Scientist: The target is a GCN5-related N-acetyltransferase from Catenulispora: MGKVSYRYAHIEDLDAPTIYALLRLRQEVFIVEWGSSHLDIDGRDTEPSSVHLWAERDGDVLAAVRVVQESDDTLRIERLATRFGARGRGIAGRLLDYAVKMAGERRLLIDVPTALEPWAERFGFARAGDPFIAEGVQQVTMTH

The starting nanobody, numbered sequentially rather than by an antibody scheme, is: EVQLVESGGGLVQAGGSLRLSCVASGIISSLFEAAWYRQPPGNERDWVATIIDDDTFEADSVKGRFTVSRDNAKNTLYLQMNSLEPEDTATYYCWDLKYSIWGQGTLVTVSS

Predicted structure:
């Protein structure tokens, strides 16, 4: 069993098979598993400033997250997906750690279910607003 | 189909205890990432406690009084509620993170 590797890149540094694998994982999780009707591939995956971070093992993508530019000094974490069989192993948290390191001094935002707020706090995020309802789940914006 | 079924609610006097259960069925094979929420009468649903793998988290308002746990063999999430107060009166809901599914809820009424 190979070791989990964590990688990140801008779109111009990704090859087609890798981009395809990241988007396929998001489709499996958000559309097929979760039944979301939101447009997942929304045109932001190819923005020059967007960064894709992912975990892989033996050539298989286990988890992925996208970081987009919201403003000059603010980034947003979006599209965090973990393959069903890879959950419960701390992979999503490692991706958050890497996103924080990549952001440096820039502000980093994420929306999480309120049930995951204390989990996100372990990575240095703090609540940045009142809870709101999205897709039947109470969520909160958090900032690092 | 996939279901989460809460049970164990009821009427209890202040200072008492209850244990809530949430049994998962269907494609839910485990409750590795799951939570309890509650909805007080006339209010929105509030987070109560979360379990992620072996880690547990409780809202400040219930910390030290409520404990979340899981029995994987029974595919069941528990909420042990001690030192109950009238402010704990609510319908309690189980939520599974993986499928983003809610149960039907179980009513807890705490009388003074």

Colleague: All structures and effects on binding here are computed predictions, not measurements.

Scientist: Does E33→Y, in the binder's CDR1, leave affinity intact?

Colleague: No, predicted affinity drops. Binder E33 only grazes target R87 and G88, and with tyrosine the binder has no reliable placement. The ring may be too bulky here.

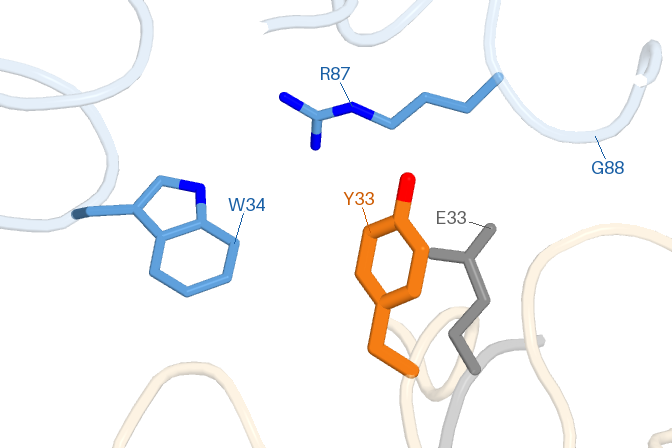
Binder E33→Y near target W34, R87 and G88, with the old side chain gray, the new one orange and target residues blue. Dashes in these pictures mark polar contacts in a single prediction; the description keeps to bonds found in a majority of the models.

Scientist: Do T50→D and D55→W in CDR2 impair binding?

Colleague: Yes, predicted binding is impaired. T50 hydrogen-bonds to the backbone of target A115, and D55 forms a salt bridge with target R122. The variant's pose is uncertain; either burying a charge or losing that bridge could be responsible.

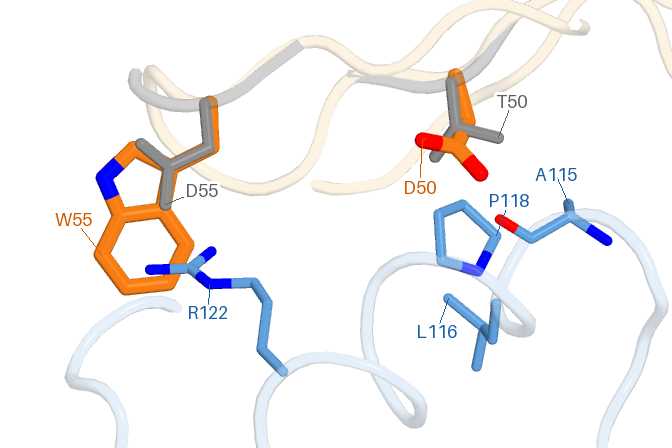
T50→D and D55→W, overlaid on the baseline pose, near target A115 and R122.

Scientist: With A35→M in CDR1 and K98→V and Y99→D in CDR3, is the binder stronger or weaker?

Colleague: Weaker, by prediction. In the baseline, A35 brushes target A115, K98 rests against target F84, and Y99 against target E33. No clear pose emerges afterward. Aspartate might repel that glutamate, but no substitution is isolated.

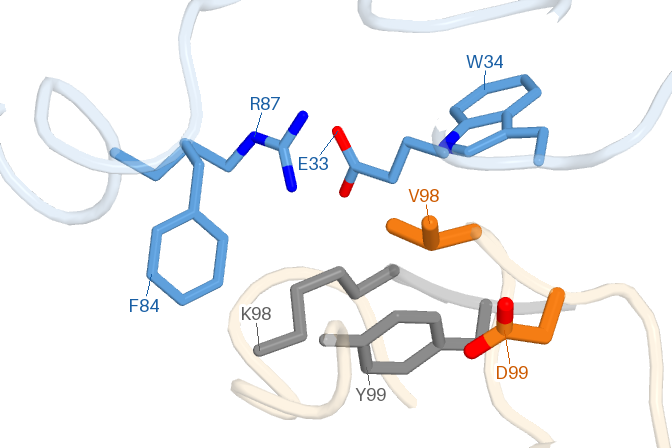
K98→V and Y99→D near target E33, W34 and F84.

Scientist: How does D53→Q in CDR2 rank against the baseline?

Colleague: Below it in predicted binding. D53 scarcely reaches target G88, and the variant cannot be placed reliably. So faint a contact doesn't explain the loss.

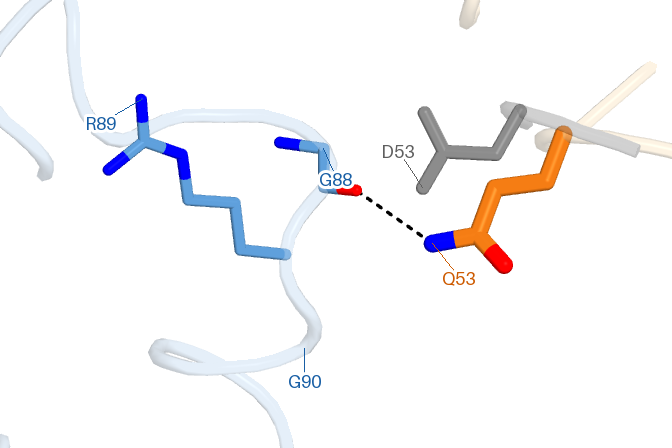
D53→Q beside target G88, R89 and G90.

Scientist: Does A34→S in CDR1 disrupt association?

Colleague: No, predicted association is essentially unaffected. Neither side chain keeps contact with the target, which may explain the tolerance. The starting design remains the baseline.

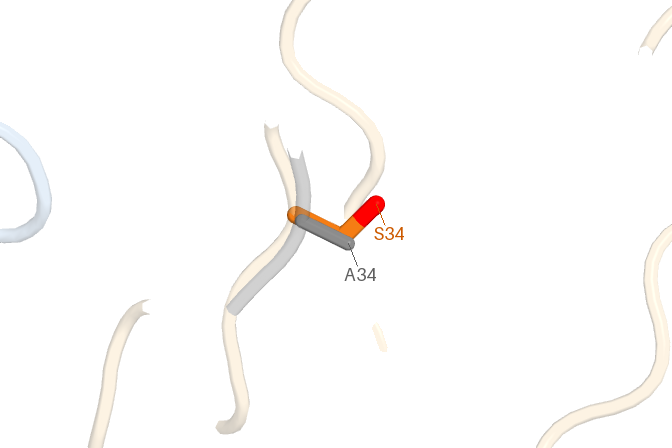
A34→S, with no target residue close enough to draw.

Scientist: Do binder E33→D and F57→I leave affinity intact?

Colleague: No, computed affinity falls. Binder E33 is peripheral, but F57 in CDR2 lies against the target helix bearing P118, W119 and R122. Isoleucine may cover that surface less well, though the pose is unresolved and either substitution could matter.

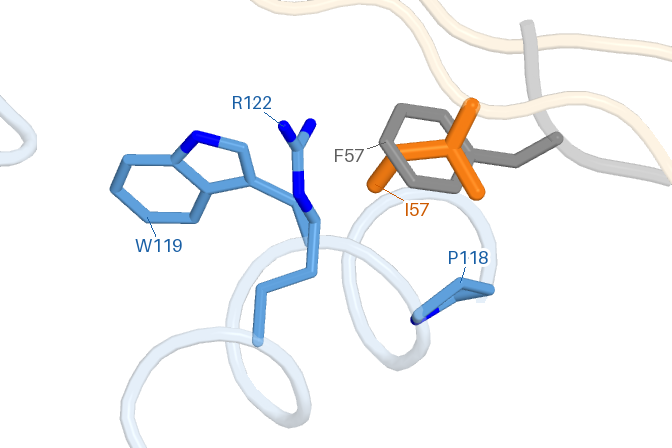
F57→I near target P118, W119 and R122.

Scientist: Do W95→L and K98→M in CDR3 impair binding?

Colleague: No, predicted binding improves greatly, and this becomes the baseline. W95 touches target P113, A115 and V137; L95 keeps only V137, while binder L97 gains P113. Position 98 trades target F84 for R87 and hydrogen-bonds through its backbone to target W34. Binder W47 loses target T114, but binder D53 gains hydrogen bonds to the target backbone at G88 and G90. Together, the substitutions may let the binder settle closer to that loop.

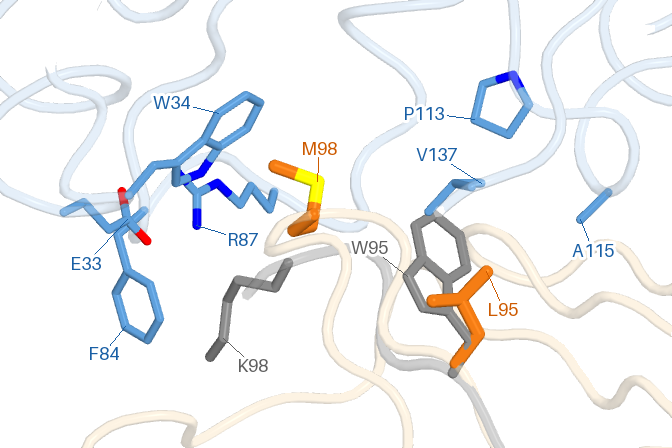
W95→L and K98→M among target W34, F84, R87, P113 and V137.

Scientist: Do F32→Y and A35→V in CDR1 make a stronger binder or a weaker one?

Colleague: A far weaker one, as modelled. F32 lies against target R87 and G88, and A35 skims target A115. The variant finds no convincing pose. Branched valine might crowd its surroundings, but the two effects can't be separated.

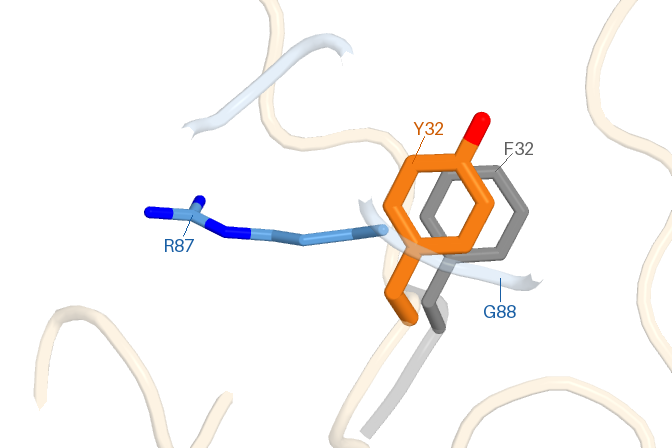
F32→Y beside target R87 and G88.

Scientist: Where does Y99→H in CDR3 rank?

Colleague: Above the baseline in predicted binding, so it is carried forward. Like tyrosine, histidine hydrogen-bonds to target E33 and contacts both it and W34. It also forms a hydrogen bond from its backbone to W34, so the smaller polar ring may fit better.

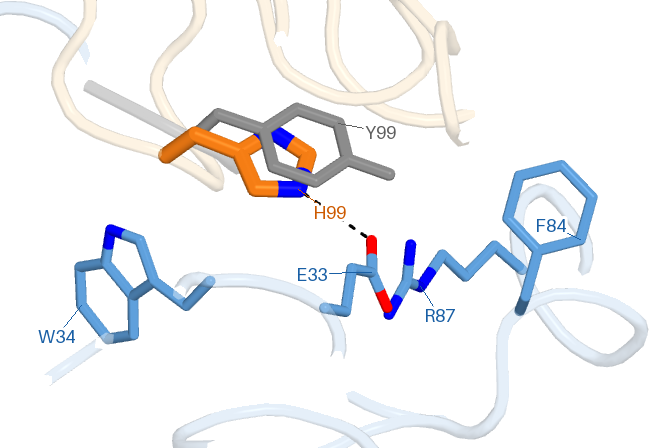
Y99→H beside target E33 and W34.

Scientist: Do S30→G, F57→M and M98→L disrupt association?

Colleague: Yes, predicted association is severely disrupted. Beforehand, S30 grazes target F84, F57 covers the target helix around W119, and M98 meets target R87; afterward, the placement is uncertain. Losing the ring at 57 is one plausible cause.

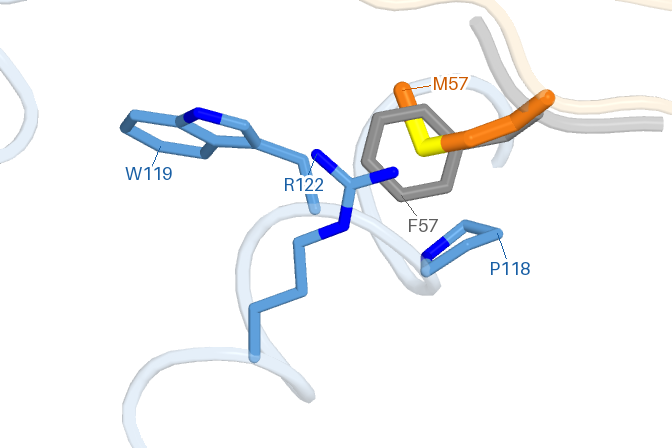
F57→M near target P118, W119 and R122.

Scientist: Is affinity intact after binder E33→L and I52→F?

Colleague: Yes, predicted affinity is about the same, so the baseline stays. L33 rests on target L116, which glutamate only brushed. F52 in CDR2 keeps target L116 and W119 and adds A92, while binder D53 and D54 gain contacts along target G88 to I91. However, binder Y37 loses its hydrogen bonds to target T114 and A115, and binder F32 loses target G88. Gains and losses may cancel.

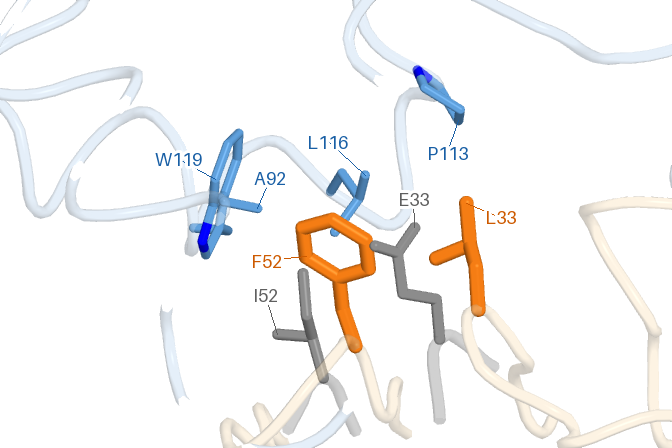
Binder E33→L and I52→F near target A92, L116 and W119.

Scientist: Does binder E33→V impair binding?

Colleague: Yes, modelled binding suffers. Valine makes fuller contact with target L116 than glutamate does, so the contacts don't explain the decline.

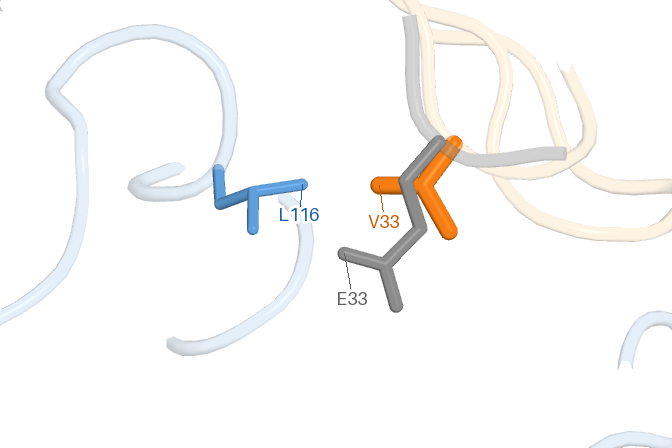
Binder E33→V beside target L116.

Scientist: Is the design with I28→L, F57→L and L95→S stronger or weaker?

Colleague: It is predicted to be far weaker. I28 in CDR1 touches target E33 and F84, F57 the helix around target W119, and L95 target V137. No dependable pose remains. Removing a ring and shrinking leucine to polar serine could cost hydrophobic contact at separate patches.

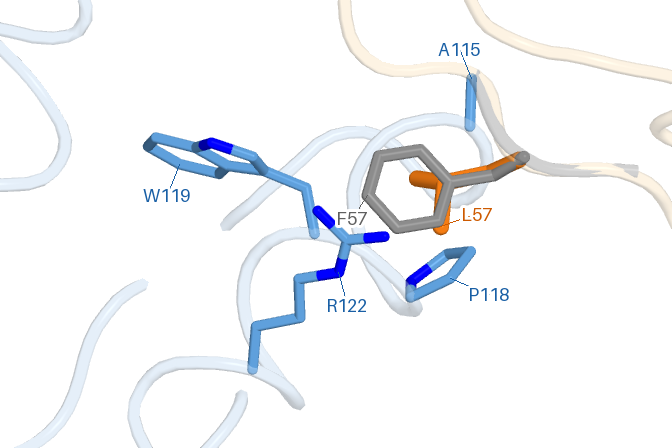
F57→L, overlaid on the baseline pose, near target P118, W119 and R122.

Scientist: How do I28→V, D53→H and D54→G rank together?

Colleague: Below the baseline in computed binding. V28 loses isoleucine's contacts, and binder F32 loses target G88. H53 touches target R87 and G88 but lacks aspartate's hydrogen bonds to G88 and G90, whose backbone probably suits a small acceptor. Position 54 makes no lasting contact either way.

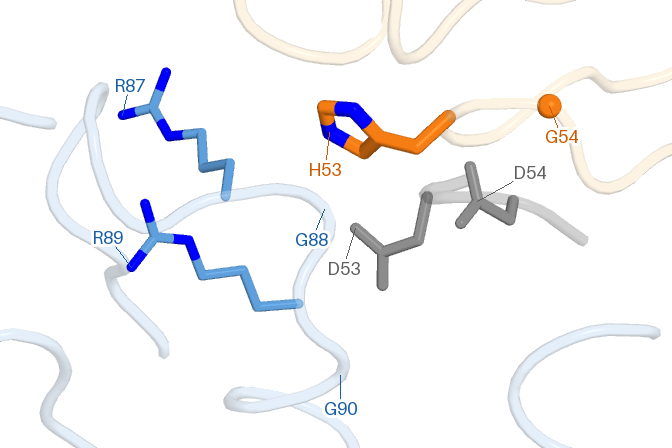
D53→H and D54→G near target R87, G88 and G90.

Scientist: Do F32→Y and T50→F disrupt association?

Colleague: Yes, predicted association falls sharply. F32 contacts target R87 and G88, while T50 sits against target A115 and hydrogen-bonds to its backbone. The new arrangement is unclear, but phenylalanine's side chain cannot make that bond and may be too large.

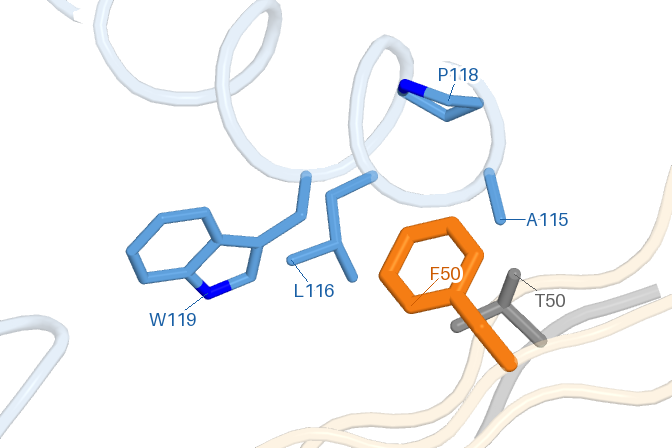
T50→F near target A115, L116 and P118.

Scientist: Do I28→G, F32→Y and M98→Y leave affinity intact?

Colleague: Predicted affinity actually increases, making this the baseline. Y98 keeps methionine's contact with target R87, adds V29 and hydrogen-bonds to the backbone of T82. Y32 retains target R87 and G88, while G28 only skims isoleucine's former partners. Y98 is a plausible contributor, though not isolated. Tyrosine at 32 is evidently tolerated here, suggesting its companion substitutions drove the earlier losses.

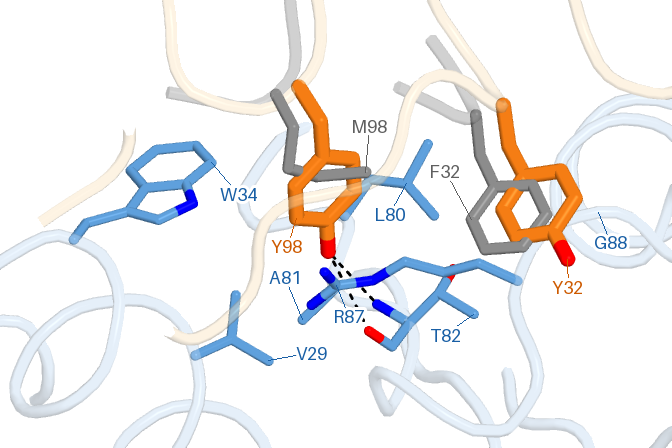
M98→Y and F32→Y among target V29, T82, R87 and G88.

Scientist: Does S100→N in CDR3 impair binding?

Colleague: Yes, binding is expected to weaken, so serine stays. It lightly touches target E135 and V137, whereas asparagine lies against V137. That added contact doesn't account for the loss.

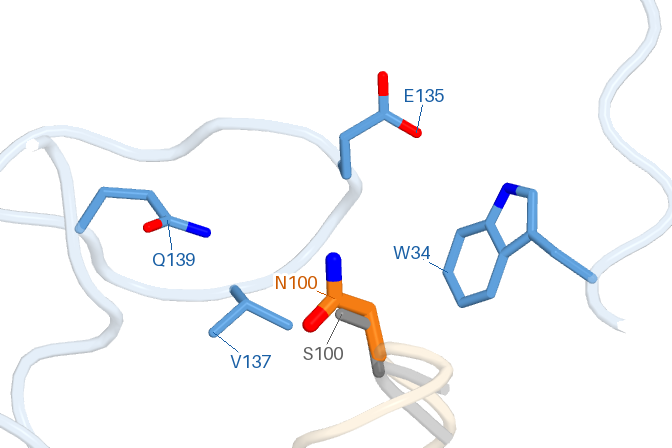
S100→N near target E135 and V137.

Scientist: Which design is best overall?

Colleague: The one carrying I28→G, F32→Y, W95→L, K98→Y and Y99→H. Its interface is confidently modelled, and its predicted binding is far better than at the start: EVQLVESGGGLVQAGGSLRLSCVASGIGSSLYEAAWYRQPPGNERDWVATIIDDDTFEADSVKGRFTVSRDNAKNTLYLQMNSLEPEDTATYYCLDLYHSIWGQGTLVTVSS

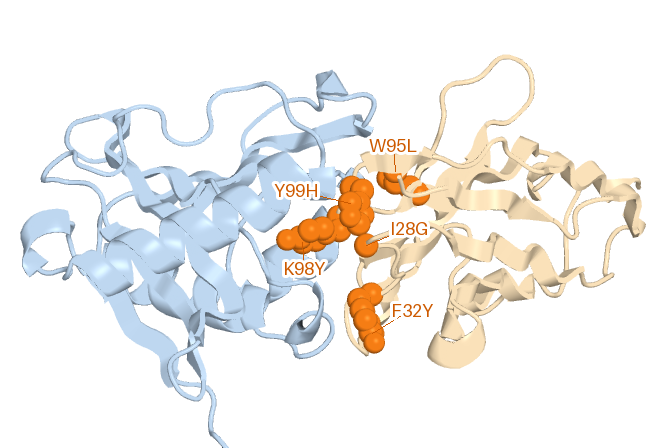
The final complex, with the target pale blue, the binder pale orange and side chains that differ from the start as orange spheres.

Scientist: What does this target want from a binder?

Colleague: Along the target's T114 to R122 stretch, the predictions favor a small hydrogen-bonding T50, a hydrophobic residue at 52, an aromatic F57 and an acidic D55 opposite R122. At the target's R87 to G90 loop, they favor a ring at binder position 32 and D53 bonding to the backbone.

In CDR3, they favor leucines at 95 and 97 against target V137 and P113 respectively, tyrosine at 98 reaching target V29 and T82, and histidine at 99 against target E33. Framework Y37, R45 and W102 add hydrogen bonds and W47 adds packing, though none is varied.

The predictions disfavor designs that remove the ring at 57, put charge or bulk at 50, replace D53, or enlarge A35 or S100, although much of that evidence comes from combined substitutions. Tyrosine or valine at binder position 33 also fares worse, and extra contact alone does not ensure better predicted binding.